# Edits to a helical minibinder against an EthD family reductase

The starting design was a 68-residue minibinder that laid two helices against an EthD family reductase from Exilibacterium tricleocarpae.

Target sequence: MVRITTLYQNTEGAHFDFDYYVDTHLELIRQRMEGAGLVGMEVIKGMSNPDGSPAEHLCIFHIYFTTLEAGLRGIEQHGEEFAADIVNYTNIEPQVQIGAVVHRYTAS

Starting binder sequence: GASRPFRSSRRSRRTRRRYRRLWRRVSRLLRALRRRLRRGGGGEFDEETYALAQEALRLIFEVLAGAQ

Backbone model:
């Protein structure tokens, strides 16, 4: 299992439209990738610190694929379409990290 | 000389053509990486293959941010 993480840093003038992201962008990803090795997706909103200061990242997104090859195939086939939609929900250039999932526990 | 007989007047069209050209280059890199994986290049946890995949993903987002 592989995880691709995108990080949307809270810089000066940063904007992130969560309603569009969840309702439109992620739905687009699900429609293209469902049944093609997609395991799951998680969207994490950065919450303010106790002192009221903003989180370092406005949004953190995780997407999981069964294999690295499945993830790369999906990005090759649909990545242009996914990336072209970024302007519709944010002005942030995301940072990206890919990792192999070496352990996962889910409580029932 | 006026060597621009047919120039798109829309700035977004020119930006979109440049973006599509750059994307084709990235897509070729991704396809080559996938072929290496299928040929049995060290399996799912091959650190070199993951590093190249991460660099390809980073380039995708950098190219698109520059196309704004």
């Amino acid at each position: 299992m592989v995880r691709i993480t995108t990080l949307y840093q809270n810089t000066e003038g940063a904007h992130f439209d969560f309603d569009y992201y969840v309702d439109t962008h992620l739905e687009l990803i699900r429609q293209r990738m469902e049944g093609a090795g997609l395991v799951g997706m998680e969207v994490i909103k950065g919450m303010s610190n106790p002192d009221g200061s903003p989180a370092e990242h406005l949004c953190i997104f995780h997407i999981y694929f069964t294999t690295l090859e499945a993830g790369l195939r999906g990005i090759e086939q649909h990545g242009e379409e996914f990336a072209a939609d970024i302007v519709n929900y944010t002005n942030i250039e995301p940072q990206v990290q890919i990792g192999a999932v070496v352990h996962r526990y889910t409580a029932s | 000389g006026a060597s621009r007989p047919f120039r798109s007047s829309r700035r977004s069209r020119r930006t979109r053509r440049r973006y599509r050209r750059l994307w084709r280059r990235v897509s070729r890199l991704l396809r080559a990486l996938r072929r290496r994986l299928r040929r049995g290049g060290g399996g799912e946890f091959d650190e070199e293959t993951y590093a190249l995949a991460q660099e390809a993903l980073r380039l995708i987002f950098e190219v698109l941010a520059g196309a704004q």

The binder's first helix followed a helical stretch of the target. Its Trp23, Leu30 and Leu37 supplied nonpolar contacts, while its Arg31 and Arg34 formed salt bridges with an acidic patch made by target Glu69 and Glu76. The second helix set Tyr50, Leu57 and Phe61 against hydrophobic strand residues of the target, including Ile4, Val96 and Ile98. All structures and outcomes described here were predicted, and none was measured.

Each mutant was made from, and compared with, the best design up to that point, called the parent.

## A53M

The A53M mutant ranked worse than the starting design, which remained the parent. Binder Ala53, in the second helix, had rested against target Leu72. With methionine there, the binder could not be placed reliably, suggesting that the site had little room for a longer side chain.

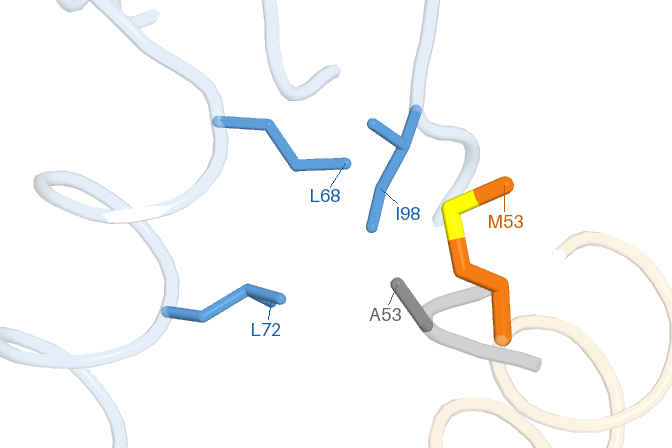
A53M is shown with target Leu68, Leu72 and Ile98, with the old side chain in gray, the new one in orange and target residues in blue. These views use one predicted model apiece and draw its polar contacts as dashes; the discussion ignores those that don't recur across predictions.

## L33T

Predicted affinity was higher with L33T, and this mutant became the parent. In the binder's first helix, Leu33 had only grazed target Leu72, whereas threonine sat firmly against it. The shorter side chain, branched close to the backbone, may have fitted better beside that leucine.

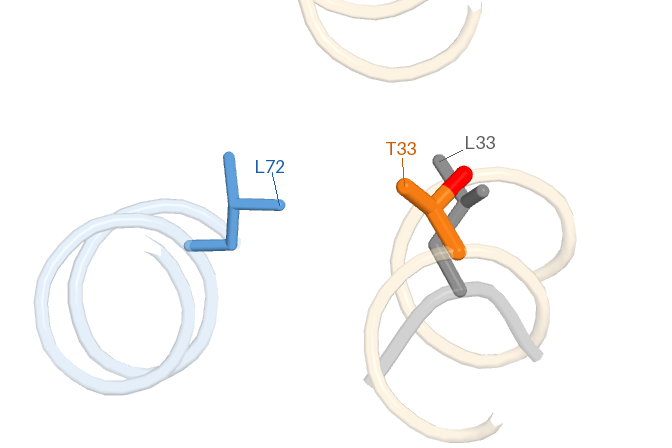
L33T is shown beside target Leu72.

## L30A

The L30A edit lowered predicted affinity and was dropped. Binder Leu30 had reached from the first helix to target Leu72, Ile75 and Glu76, and the mutant had no dependable binding arrangement. Alanine's methyl group was probably too small to cover this partly hydrophobic surface.

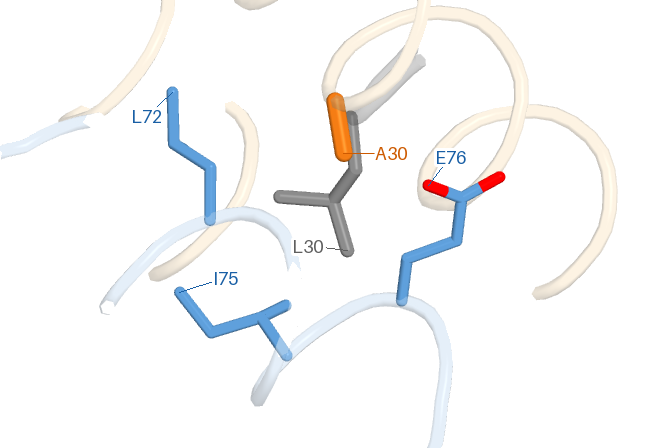
L30A is shown with target Leu72, Ile75 and Glu76.

## Q54R

With Q54R, the design ranked better, and the edit was carried forward. Arginine in the second helix kept glutamine's contact with target Ile98. Elsewhere, binder Tyr19 gained contact with target Ala83 and a hydrogen bond to the backbone of Ala84, while binder Leu64 moved from target Ala83 to Val87. Binder Phe45 and Ala53 lost their packing against target Val102 and Leu72, respectively. The benefit may have come from this resettling, since the edited residue gained no new partner.

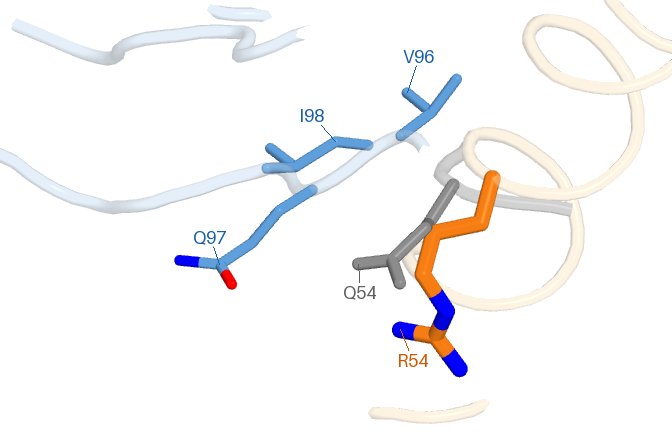
Q54R is shown alongside target Val96, Gln97 and Ile98.

## R38E, F61M and L64Y

The mutant combining R38E, F61M and L64Y ranked far worse and was discarded. Binder Arg38 had formed a salt bridge with target Glu69. On the binder's second helix, Phe61 had met target Thr6, Ile86, Pro94 and Val96, and Leu64 had covered target Ile86, Val87 and Ile92. No reliable complex emerged for the mutant. Repulsion between the new glutamate and target Glu69 was plausible, as was disturbed hydrophobic packing, but the effects could not be separated.

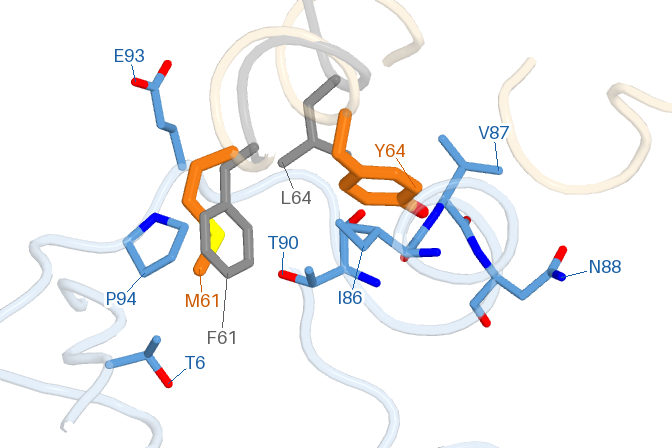
L64Y and F61M are laid onto the parent's pose near target Thr6, Ile86, Val87 and Pro94.

## I60V

I60V gave a far lower predicted affinity, so the parent was retained. Binder Ile60, in the second helix, had brushed target Ile75, Ala83 and Ile86, and valine kept only the faint contact with Ala83. Shortening the side chain may have widened a gap, although such light contacts did not fully explain so large a loss.

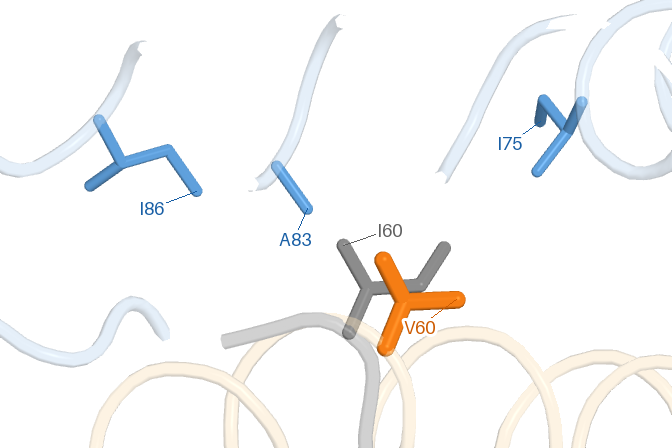
I60V is shown with target Ile75, Ala83 and Ile86.

## L64F

The ranking was essentially unchanged by L64F, which was not adopted. Like leucine, phenylalanine near the end of the second helix lay against target Ile86 and Val87, but it lost Ile92. Binder Tyr19 also lost its contact with target Ala83 and its hydrogen bond to Ala84. The site appeared to tolerate a larger hydrophobic group without benefiting from it.

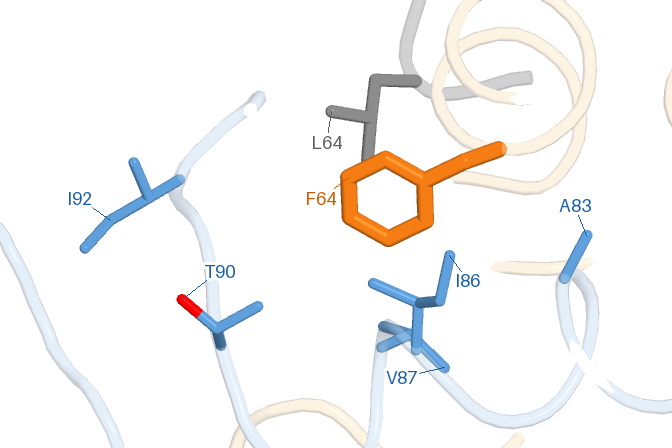
L64F is shown near target Ile86, Val87 and Ile92, with the parent laid onto the mutant's pose.

## R31L

The R31L mutant ranked far worse, and arginine stayed. Binder Arg31, in the first helix, had lain against target Glu76, and the mutant's placement was uncertain. Leucine offered neither a positive charge nor side-chain hydrogen bonds, which probably made it a poor neighbor for the glutamate.

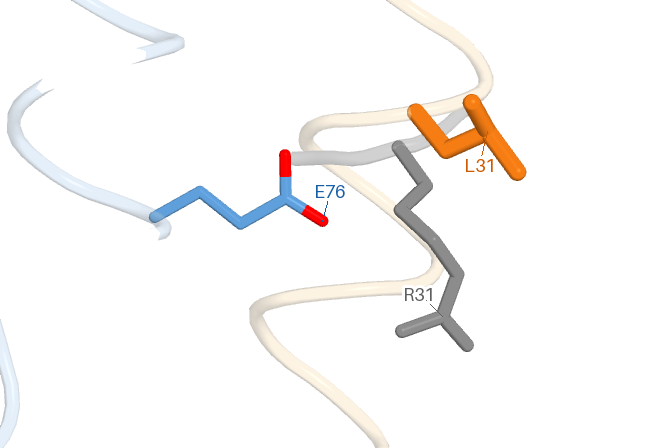
R31L is shown beside target Glu76.

## A2P, I60M and Q68R

Together, A2P, I60M and Q68R raised predicted affinity, and all three entered the parent. Binder Met60 settled against target Ile75 and Gly79, where isoleucine had made only light contacts. In the binder's terminal loops, Arg68 newly grazed target Glu93, and position 2 had no lasting contact before or after. Binder Arg54 gained a hydrogen bond to the backbone of target Val96, while binder Phe61 lost contact with that valine. Methionine's reach was a plausible explanation, consistent with the poor result for I60V, but no mutant isolated it.

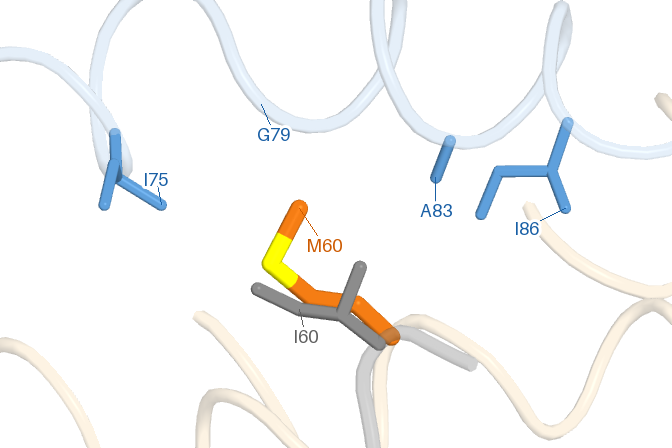
I60M is shown with target Ile75, Gly79, Ala83 and Ile86.

## Y19Q

Y19Q ranked better and was kept. Binder Tyr19, in the first helix, had leaned on target Ala83, whereas glutamine merely skimmed Ala84. Binder Val63 now met target Ala83, and binder Leu64 lost a contact with target Glu93. Removing the ring may have let the second helix settle into the vacated space.

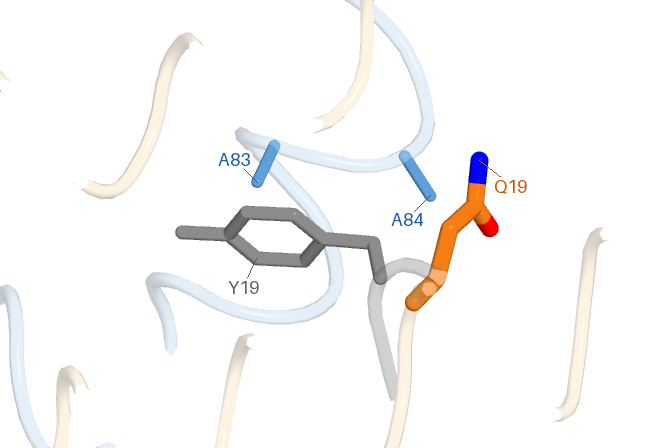
Y19Q is shown next to target Ala83 and Ala84.

## G1S, S3R and P5R

Predicted affinity stayed about the same with G1S, S3R and P5R, and the parent was not replaced. These positions in the binder's N-terminal loop made no persistent target contact in either design. The added charges were presumably too remote to matter.

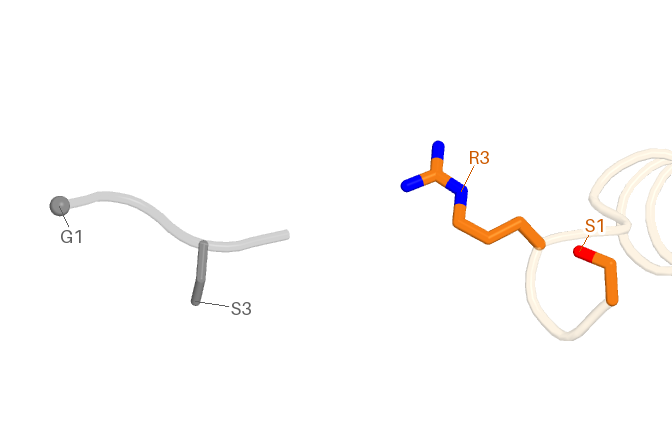
G1S and S3R are shown with the parent laid onto the mutant's pose and no target residue near enough to draw.

## W23M

After W23M, predicted affinity was much lower, and the edit was rejected. The first-helix tryptophan had spanned target Glu76, Gly79 and Glu80, but methionine reached only Glu80. Binder Arg58 lost its salt bridge with target Glu93, and binder Val63 left target Ala83 and Ile86. New packing of binder Arg34 against target Glu69, and of binder Phe61 against target Val96, did not compensate. A broad, flat ring probably suited the helix surface left open by the target's glycine.

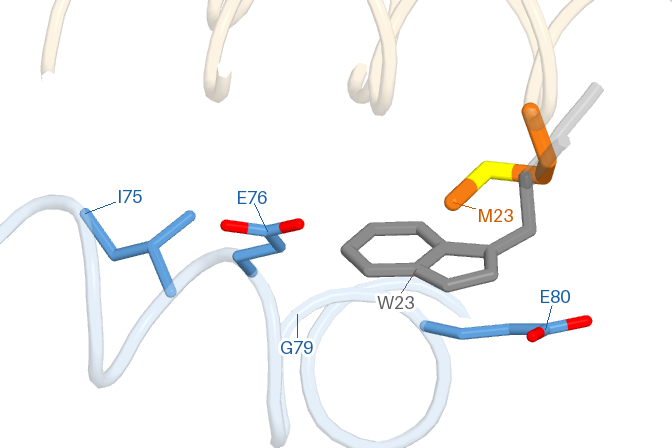
W23M is shown with target Ile75, Glu76, Gly79 and Glu80.

## G42D

The G42D mutant ranked worse and was set aside. Neither residue at this binder loop position steadily contacted the target. Even so, binder Arg58 and Val63 parted from target Glu93 and Ile86, while binder Arg34, Phe61 and Arg68 gained packing against target Glu69, Val96 and Asn91, respectively. Local contacts offered no explanation, though glycine's flexibility may have helped the turn between the helices.

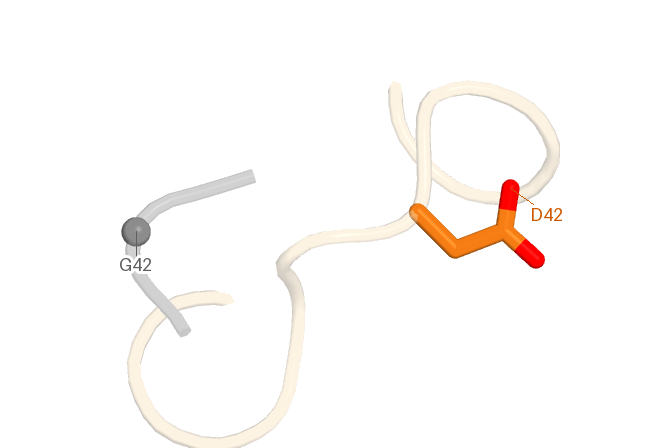
G42D is shown with the parent laid onto the mutant's pose and no target residue within drawing range.

## R20Y, R34K and A53R

Combining R20Y, R34K and A53R made the design rank far worse, and none was retained. Binder Arg34 had formed salt bridges with target Glu69 and Glu76 while lying along Leu72 and the like-charged Arg73. Binder Arg20 had lightly touched target Glu80, as binder Ala53 had touched target Leu68, Leu72 and Ile98. The mutant could not be positioned with confidence. Lysine may have bridged the glutamates less well, or the new arginine may have crowded a nonpolar site, but no single edit could be blamed.

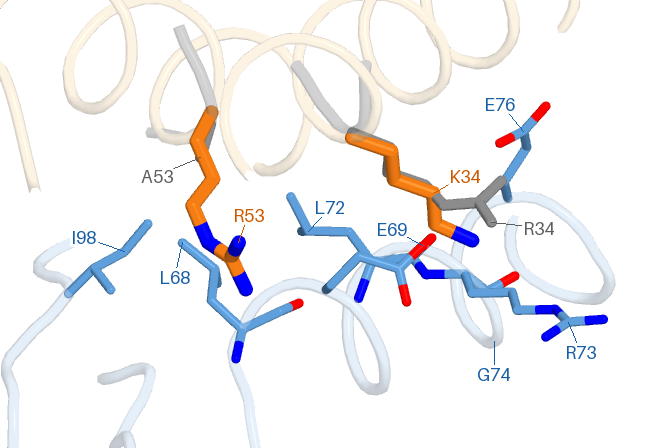
R34K and A53R are laid onto the parent's pose near target Leu68, Glu69, Leu72, Arg73, Glu76 and Ile98.

## A53F

A53F lowered predicted affinity sharply, leaving the parent in place. Binder Ala53 had sat just within reach of target Leu68, Leu72 and Ile98, and phenylalanine gave no well-defined complex despite these hydrophobic neighbors. Limited space was the likeliest reason, since every mutant with a larger residue here ranked worse.

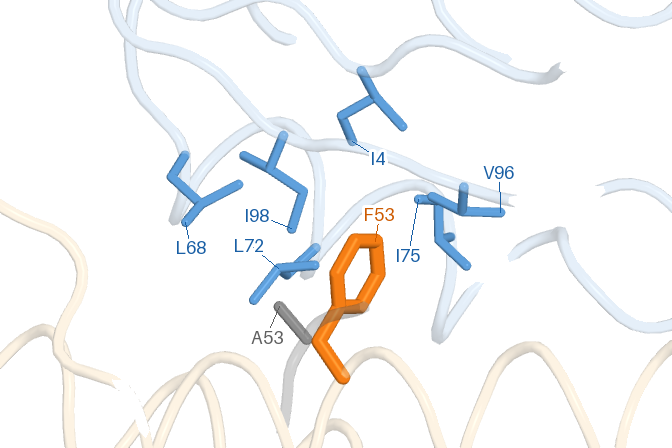
A53F is shown among target Ile4, Leu68, Leu72, Ile75, Val96 and Ile98.

## F61I

The F61I mutant ranked far worse and was not carried forward. Binder Phe61 had extended from the second helix to target Thr6, Tyr8, Ile86 and Pro94, whereas isoleucine met only Pro94 and Val96. Binder Arg58 lost its salt bridge with target Glu93, and binder Val63 lost target Ala83 and Ile86, although binder Arg34 gained packing against target Glu69. The aromatic ring apparently filled a space between the target's strands and helix that isoleucine could not span.

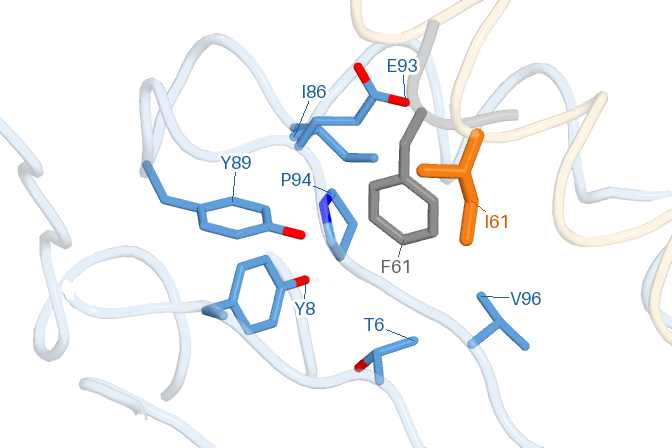
F61I is shown with target Thr6, Tyr8, Ile86, Pro94 and Val96.

## The design carrying A2P, Y19Q, L33T, Q54R, I60M and Q68R

The best design overall was the parent established by Y19Q. It ranked far better than the starting design, and its interface was predicted with confidence.

Final binder sequence: GPSRPFRSSRRSRRTRRRQRRLWRRVSRLLRATRRRLRRGGGGEFDEETYALAREALRLMFEVLAGAR

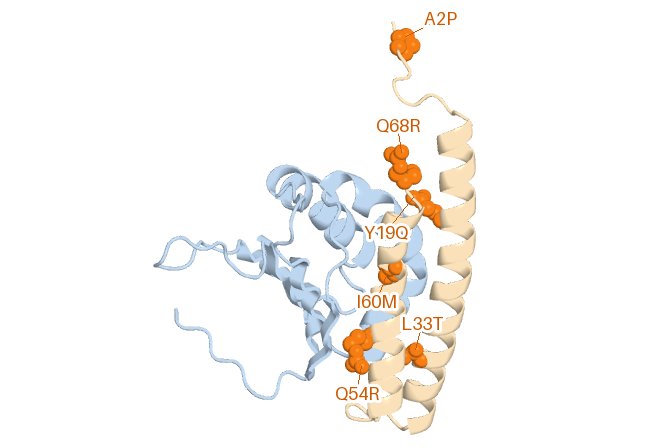
The final complex is shown with the target in pale blue, the binder in pale orange and side chains that differ from the start as orange spheres.

Along the binder's first helix, the predictions favored a broad aromatic residue at position 23 over target Gly79, leucine at 30 against target Leu72 and Ile75, compact threonine at 33, and glutamine over tyrosine at 19. Binder arginines at 31, 34 and 38 complemented target Glu69 and Glu76, although only position 31 was edited alone.

On the second helix, they favored arginine at 54, phenylalanine at 61 reaching target Thr6 and Tyr8, leucine or phenylalanine at 64, and probably a long, flexible hydrophobic residue at 60. Binder Tyr50, Leu57 and Val63 added nonpolar contacts, and binder Arg58 paired with target Glu93, but these were never varied. The predictions argued against adding bulk at binder position 53, shrinking the side chains at 23, 30, 60 or 61, exchanging the charge at 31 for leucine, and replacing the loop glycine at 42 with aspartate.